Choosing side chains for a mixed surface on a nitrogenase cofactor biosynthesis protein

The chemical problem here is a surface that is neither oily nor polar throughout. The target is the dinitrogenase iron-molybdenum cofactor biosynthesis protein from Bacteroidales, possibly a single domain of it. The site offers small nonpolar residues from its helices, alanine, proline, valine and leucine, set among a lysine, an arginine, a glutamine and a serine, with a loop that adds asparagine, histidine, glycine and a glutamate. A binder has to cover the nonpolar patches while giving the charged groups suitable partners. The binder is a 91-residue helical miniprotein. Every structure and every outcome below is computed, not measured: the changes in binding are a model's forecasts, and nobody has observed them.

Target sequence: MKVAITSSGKELTSLPDKRFGRCNYFVIYDTENDSVEVVDNPNRDHNEGAGPAAVQLIASKGAGKIITGHLGDKAATVAKRLGMEMTPLDDNQRSVEEVIQMIRQNN

Starting binder sequence: HHNEEEAEELAEILELFLHELEEGKFDLEDLEIAMETLLILFEEYGEPEEEREELKKIMERFKNAKNDEEKKEVKEDFIKFLKRVRDKLRQ

Backbone model:
Amino acid sequence: MKVAITSSGKELTSLPDKRFGRCNYFVIYDTENDSVEVVDNPNRDHNEGAGPAAVQLIASKGAGKIITGHLGDKAATVAKRLGMEMTPLDDNQRSVEEVIQMIRQNN
Amino acid sequence: HHNEEEAEELAEILELFLHELEEGKFDLEDLEIAMETLLILFEEYGEPEEEREELKKIMERFKNAKNDEEKKEVKEDFIKFLKRVRDKLRQ
């Protein structure tokens, strides 16, 4: 399964981004082959519609799960109806690579 | 006034999708997900039944397209449809 993690930077040592629709990057982690894809978020500069557009973007990458901070109502509805799981960010301020390590350990 | 705010929100979403479509950044498989996403949003924003049904017909044509050329023709009609809906929302 592919998991989308919102990231503040391109590096896996970056902290996750608290924003969903206007996050800087999406990190797509594939739990089946332990691979990572870093995706620029083209919507980061848009005031409206960024959330639902971001759901469409990560769904097109094959993500079945989202790990993020705030997720607006319309974006959450779209994600749910597309069959995606949504998990809030951990309060521990773990880096993206640490989040990935936690996913890896729980698989 | 509530409807005006929601209409502008949806229009902005359509603008984002139109930008991506016209820049050629969607492959044909991405287009199916985009159509599904927009149908969900049309329902959430309470778009009229006739527009939702038109989108469903476009989605059906895409599903039934026999080759990439037919899919590209549906893409062009989808773009025209989205532009019409966007313009109506901003009137």

Two binder helices do most of the work in the starting model. On helix 1, L16 sits over the target's H46 and G49, and F17 covers A53 and Q56. On helix 2, I33 meets Q56, A59 and S60, I40 lies against V78, R81 and L82, and L41 touches P52 and V78. E43 forms a salt bridge with the target's R81, and E44 rests on K74 and T77. Each step below alters the best design so far, called the parent. The starting design is the first parent, and a variant replaces it only if the modelled interaction gets stronger.

Step 1. The changes are E43F and E44K, neighbours on helix 2. The modelled interaction gets far weaker, so the starting design remains the parent. Before the changes, E43 pairs with the target's R81 and E44 lies against K74 and T77. With F43 and K44 the model does not settle on a trustworthy arrangement, so no new contacts can be read. A likely reason is charge: two acids facing a basic stretch of target are gone, and one has become a lysine. The pair was tested together, so the blame cannot be divided.

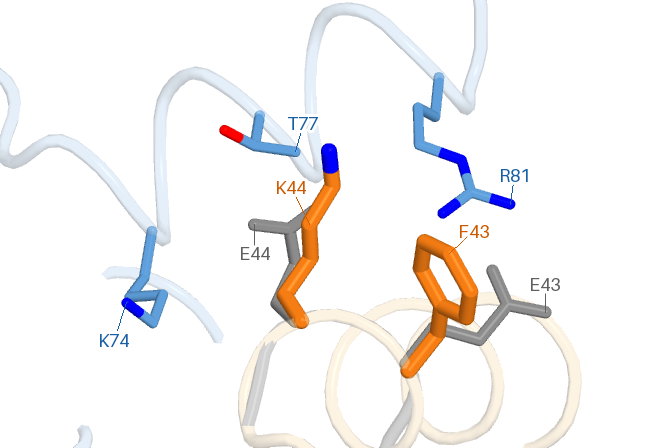
E43F and E44K, laid onto the earlier design's pose, with old side chains in gray, new ones in orange and the target's K74, T77 and R81 in blue. Each close-up shows one of several predicted models, with close polar atoms joined by dashes; the text follows the consensus of the predictions, so the two can differ.

Step 2. The changes are E29N and E44D, both on helix 2. The modelled interaction gets stronger, and this variant becomes the parent. Residue 29 has no steady contact with the target as either glutamate or asparagine. At 44, the glutamate rests on the target's K74 and T77, while the shorter aspartate keeps to K74 and forms a salt bridge with it. That opposite-charge pairing may explain the gain, though E29N came along with it and its share is unknown.

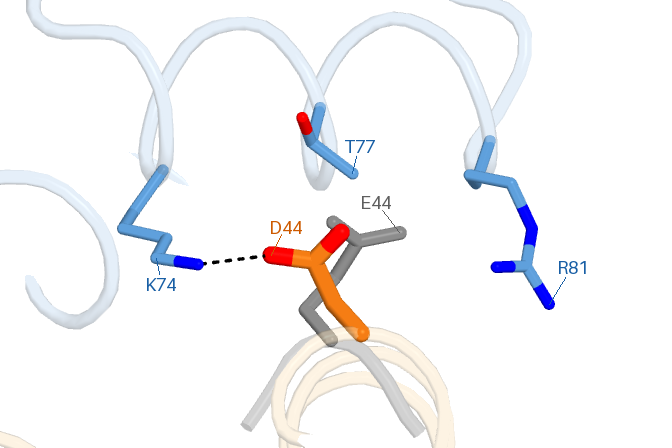
E44D, shown with the target's K74, T77 and R81.

Step 3. The change is E12A, on helix 1. The modelled interaction stays about the same, so the parent is kept. E12 lies against the target's E48, and A12 still touches it. The nearby E9 no longer comes close to E48, which removes a meeting of like charges. E12 has no basic partner on the target, which probably explains why its charge can be given up at so little cost.

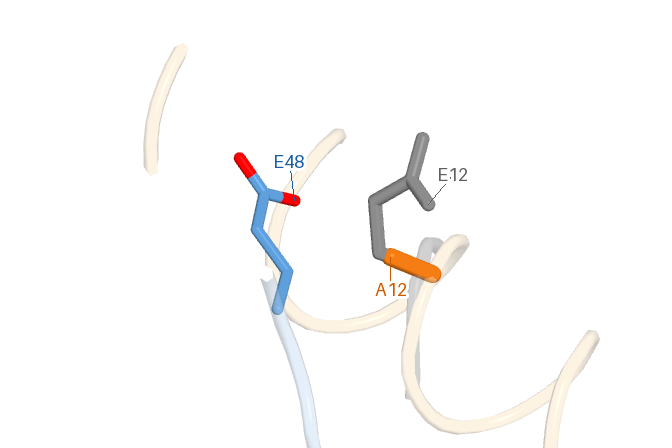
E12A, shown with the target's E48.

Step 4. The changes are F26W, in the loop before helix 2, and I40V, on helix 2. The modelled interaction gets far weaker, and the parent does not change. W26 makes fuller contact with the target's Q56 than F26, which only grazes it. V40 gains T77 and keeps V78 and R81 but loses L82. Elsewhere, A34 and T37 both let go of Q56. The smaller valine may fill the nonpolar patch less well, but with two changes made at once this remains a guess.

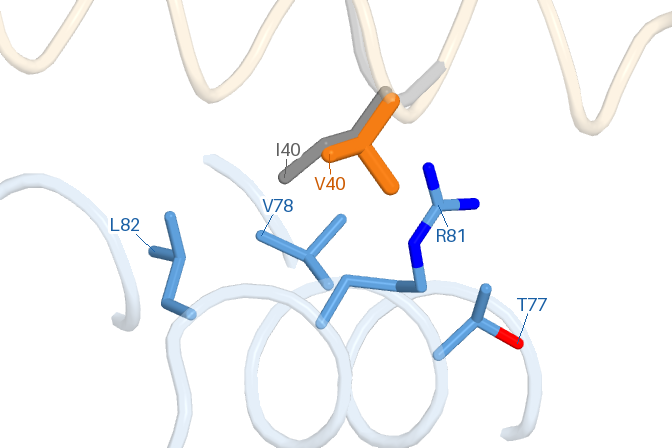
I40V, shown with the target's T77, V78, R81 and L82.

Step 5. The changes are L16V, on helix 1, and Y45S, near the end of helix 2. The modelled interaction gets stronger, and this variant is the new parent. Both L16 and V16 sit against the target's N43, H46 and G49; the leucine also reaches A53, the valine A50 instead. Y45 lies on K74, whereas S45 hardly meets it. Around them, E9 now touches K74 and I13 reaches P52. These contacts are largely an exchange, and they don't show clearly why the result improves or which change matters more.

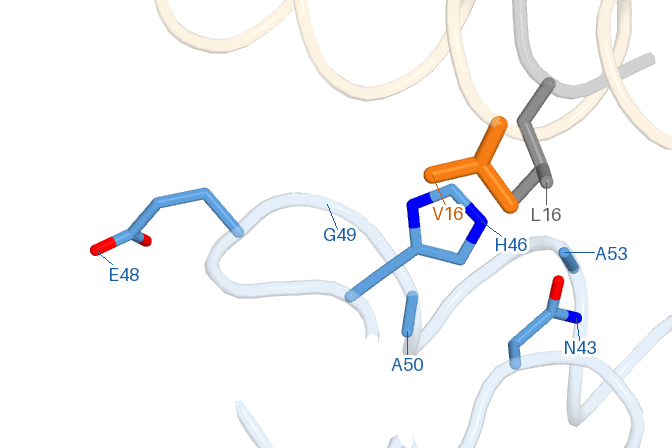
L16V, shown with the target's N43, H46, E48, G49, A50 and A53.

Step 6. The changes are E43Y and D44M, side by side on helix 2. The modelled interaction gets far weaker, so the parent from step 5 stays. E43 loses its salt bridge with the target's R81, and Y43 finds no steady contact in its place. M44 still covers K74 and T77 but cannot pair with the lysine's charge as D44 does. I13 also loses P52, and E36 loses L82. Losing two acids opposite two basic residues is the plainest explanation, although the two losses cannot be weighed separately.

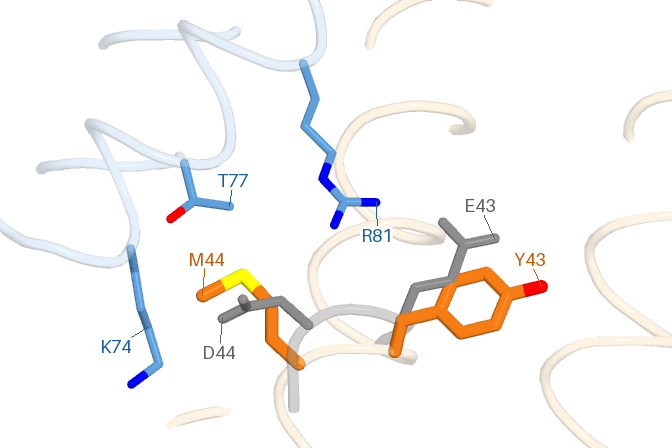
E43Y and D44M, shown with the target's K74, T77 and R81.

Step 7. The changes are E12H and V16S, both on helix 1. The modelled interaction gets weaker, and the parent holds its place. H12 hydrogen-bonds to the target's E48, where E12 had set two like charges close together. S16 hydrogen-bonds to H46 and to the backbone of E48 and G49, replacing the nonpolar contact V16 makes with N43, H46, G49 and A50. One possible reading is that these polar contacts don't repay the lost nonpolar cover at 16, but the paired change at 12 leaves that open.

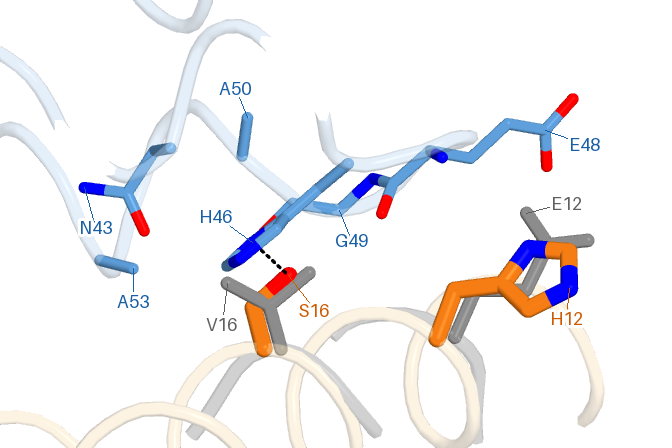
E12H and V16S, shown with the target's N43, H46, E48, G49, A50 and A53.

Step 8. The change is F17L, alone, on helix 1. The modelled interaction gets far weaker, and the parent is unchanged. F17 spans the target's P52, A53 and Q56, while L17 holds on only to A53. V16 picks up A53 as well, but I13 loses K74 and E36 loses L82. The likely cause is size: leucine is smaller than phenylalanine and lacks its broad aromatic face, so less of this patch is covered.

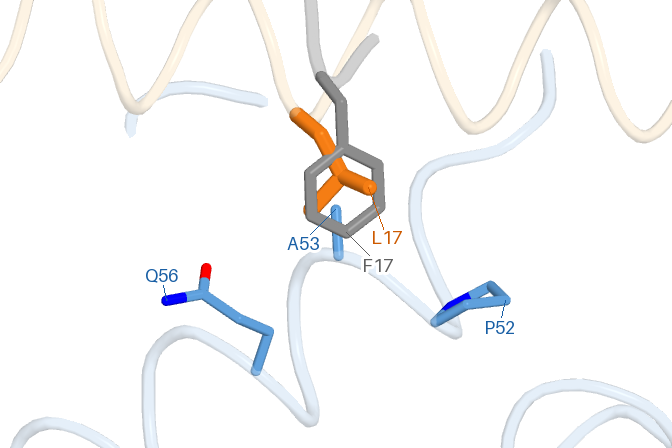
F17L, shown with the target's P52, A53 and Q56.

Step 9. The changes are A34Q and D44V, both on helix 2. The modelled interaction gets weaker, so the parent carries on as before. Q34 meets the target's Q56 just as A34 does. V44 loses the salt bridge with K74 and only brushes T77 and R81. E9 now forms a salt bridge with K74, which evidently does not make up the difference. An uncharged side chain at 44 is a reasonable suspect, though A34Q may also contribute.

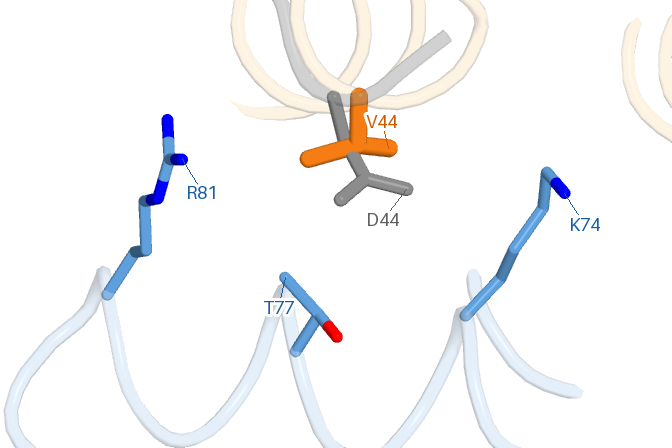
D44V, shown with the target's K74, T77 and R81.

Step 10. The change is E20T, towards the end of helix 1. The modelled interaction stays about the same, and the parent is retained. E20 rests on the target's P42; T20 leaves it and makes only slight contact with N43. A proline offers no charge for a glutamate to pair with, so this contact probably contributes little.

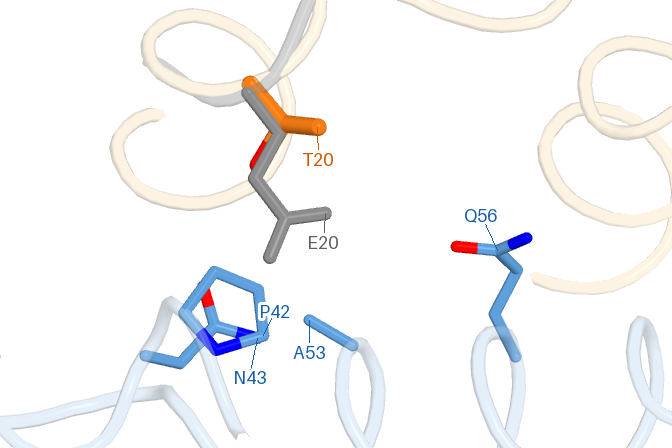
E20T, shown with the target's P42, N43, A53 and Q56.

Step 11. The change is I40L, alone, on helix 2. The modelled interaction gets weaker, and the parent keeps its isoleucine. I40 touches the target's V78, R81 and L82, while L40 keeps R81 and L82 but loses V78. The two side chains are equally nonpolar and equal in size, so the difference probably lies in shape: leucine branches at a different point and appears to suit this spot less well.

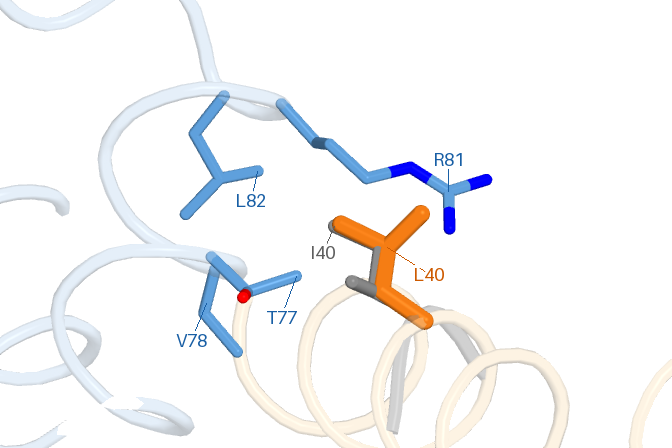
I40L, shown with the target's T77, V78, R81 and L82.

Step 12. The change is D44N, alone, on helix 2. The modelled interaction gets far weaker, so the parent stays. D44 forms a salt bridge with the target's K74 and also touches T77. For N44, the model gives no arrangement reliable enough to read contacts from. Asparagine is close to aspartate in size but carries no charge, which makes the lost negative charge the likely cause.

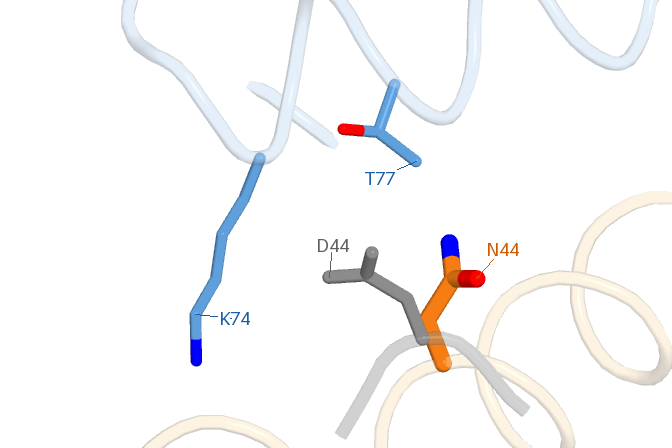
D44N, shown with the target's K74 and T77.

Step 13. The change is E20G, on helix 1. The modelled interaction holds level, and the parent is not replaced. E20 lies on the target's P42, and G20, with no side chain to offer, has no steady contact at all. That so little follows from removing the whole side chain suggests that position 20 adds little to the modelled binding.

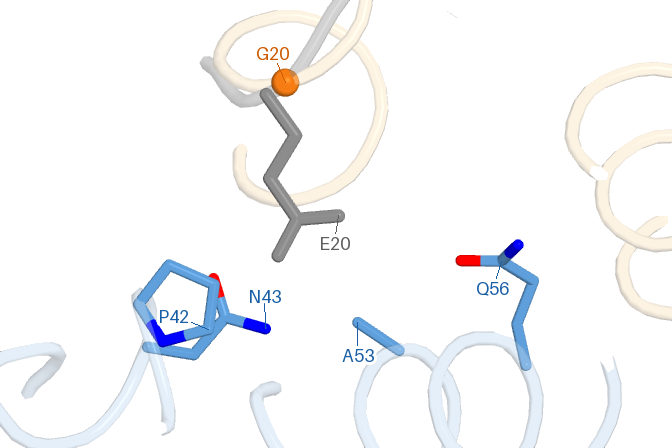
E20G, shown with the target's P42, N43, A53 and Q56.

Step 14. The change is E20F, at the same helix 1 position. The modelled interaction is essentially unchanged, and E20 remains in the parent. F20 covers the target's P42 and adds N43, and T37 on helix 2 gains P52. The additional aromatic surface brings no visible benefit, perhaps because this part of the target offers it little nonpolar area to cover.

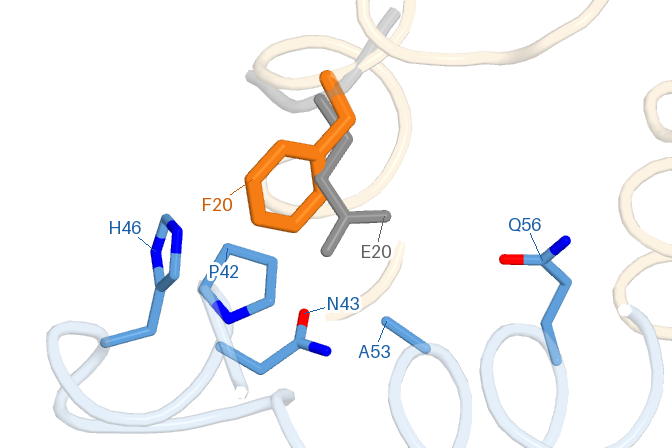
E20F, shown with the target's P42, N43, H46, A53 and Q56.

Step 15. The changes are I33R and L41Q, both on helix 2. The modelled interaction gets far weaker, and the parent stands. I33 covers the target's Q56, A59 and S60; R33 instead hydrogen-bonds to the backbone of S60 and touches G62. L41 rests on P52, K74 and V78, whereas Q41 hydrogen-bonds to Q56. The whole binder shifts on the target, with E5 now pairing with K74 and E12 leaving E48. Two nonpolar side chains have become polar, a plausible cause, but the changes are not separated.

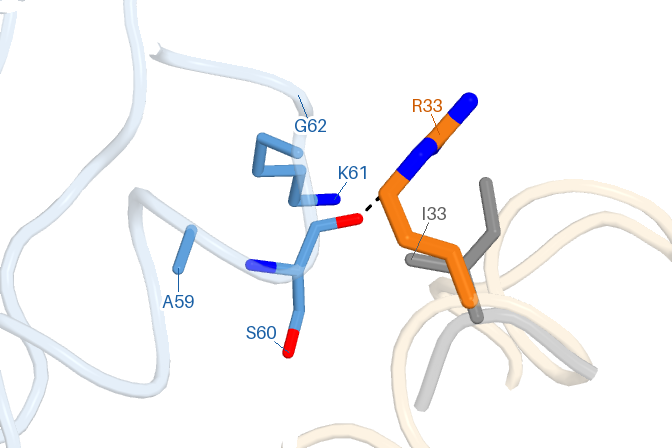
I33R, with the old binder laid onto the new pose, shown with the target's A59, S60, K61 and G62.

Step 16. The change is T37V, alone, on helix 2. The modelled interaction gets stronger, and the variant takes over as parent. T37 touches only the target's V78, while V37 meets P52 and Q56 as well. E36 loses its contact with L82. Valine is about the size of threonine but has no hydroxyl, so it probably suits the nonpolar surface of P52 and V78 better.

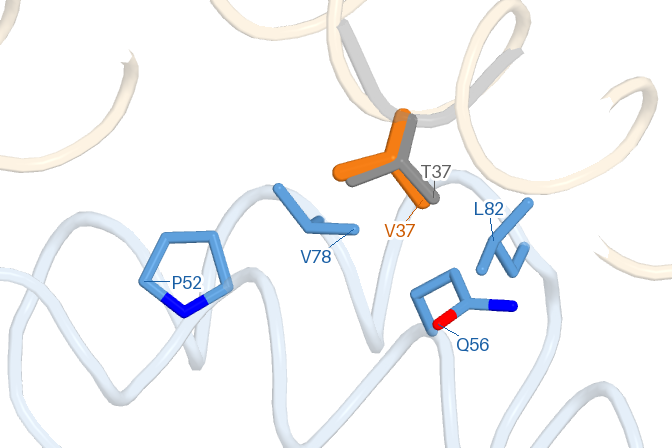
T37V, shown with the target's P52, Q56, V78 and L82.

Step 17. The changes are E51D, on helix 3, and K72N, on helix 4. The modelled interaction neither gains nor loses noticeably, so the parent remains. None of the four side chains, old or new, has a steady contact with the target. With nothing altered at the interface, a flat result is unsurprising.

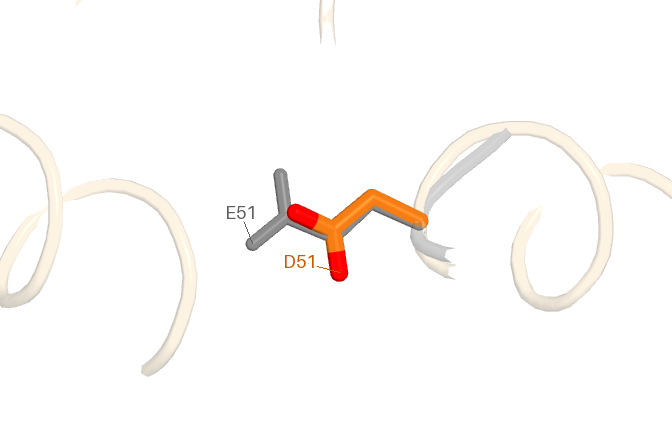
E51D, where no target residue is close enough to be drawn.

Step 18. The change is S45F, near the end of helix 2. The modelled interaction is much as it was, and S45 stays in the parent. S45 barely reaches the target's K74, while F45 lies squarely against it. At the same time, I13 and L41 lose their own contacts with K74. The new contact may simply stand in for the old ones.

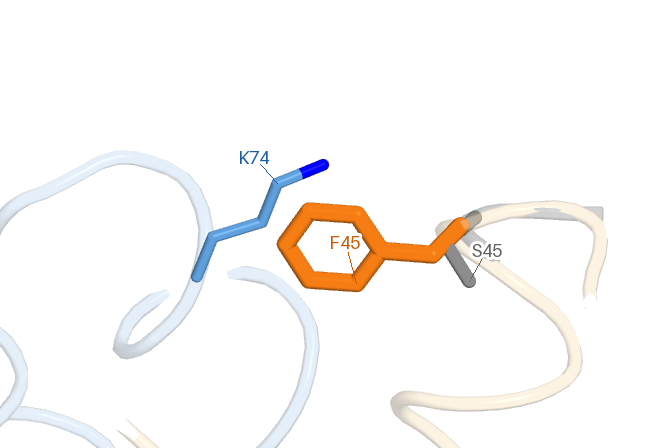
S45F, shown with the target's K74.

Step 19. The changes are E12D, on helix 1, and D30E, on helix 2. The modelled interaction stays about the same, and the parent is kept. D12 still touches the target's E48, without the close approach of like charges seen with E12. At 30, the binder's backbone hydrogen bond to Q56 survives; D30 also hydrogen-bonds to S60, which E30 merely touches. Both positions remain acidic, which may be why so little moves.

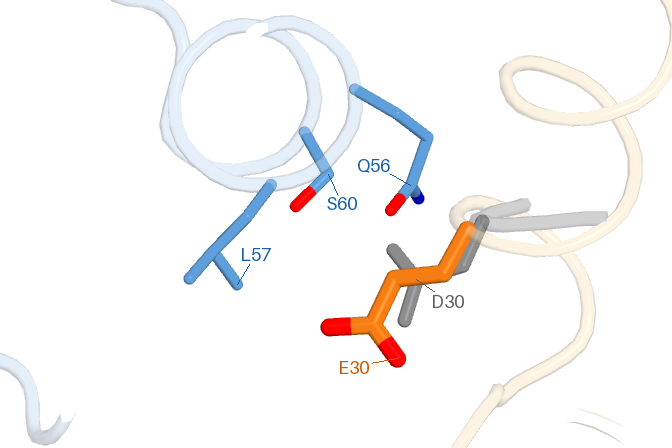
D30E, shown with the target's Q56, L57 and S60.

The last parent, from step 16, is therefore the best design overall. It differs from the starting binder by L16V, E29N, T37V, E44D and Y45S, and its modelled interaction is far stronger than the starting design's.

Final binder sequence: HHNEEEAEELAEILEVFLHELEEGKFDLNDLEIAMEVLLILFEDSGEPEEEREELKKIMERFKNAKNDEEKKEVKEDFIKFLKRVRDKLRQ

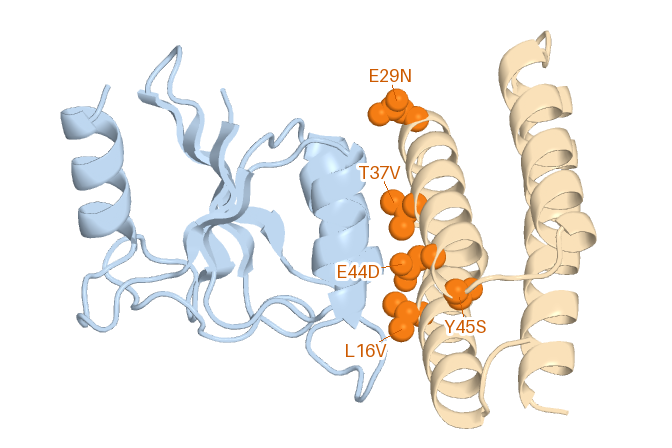
The whole final complex, with the target in pale blue, the binder in pale orange and the side chains that differ from the start as orange spheres.

What this target wants from a binder, as far as the predictions go, is a nonpolar core with acids placed opposite its basic residues. On helix 1, they favor phenylalanine at 17, over the target's P52, A53 and Q56; leucine alone there costs a great deal. Position 16, beside N43, H46, G49 and A50, seems to want a modest nonpolar side chain. Valine arrived in a stronger design and serine in a weaker one, but each had a companion change.

On helix 2, the predictions favor isoleucine at 40, against V78, R81 and L82. Leucine alone is weaker there, and valine did badly in company with F26W. Valine at 37 is the clearest single gain, reaching P52, Q56 and V78. I33 and L41 are best left nonpolar, though their polar replacements were tried only together.

The charged positions call for matching. Position 44 should carry an acid facing K74: asparagine alone is far weaker, and lysine, methionine and valine all appear in weakened designs. Aspartate came with a gain over glutamate, but alongside E29N. E43 is worth keeping opposite R81, with some doubt, because both of its replacements were tested together with changes at 44.

Other positions are forgiving. Position 20 accepts threonine, glycine or phenylalanine with little effect, and 45 accepts serine or phenylalanine. Position 12 tolerates alanine, and aspartate does no visible harm there alongside D30E, even though the neighbouring E48 is itself acidic. The predictions therefore advise against spending effort on larger side chains at 20 or 45, and against removing acids that face K74 and R81, trimming F17, or trading nonpolar cover for hydrogen bonds at the center of the site.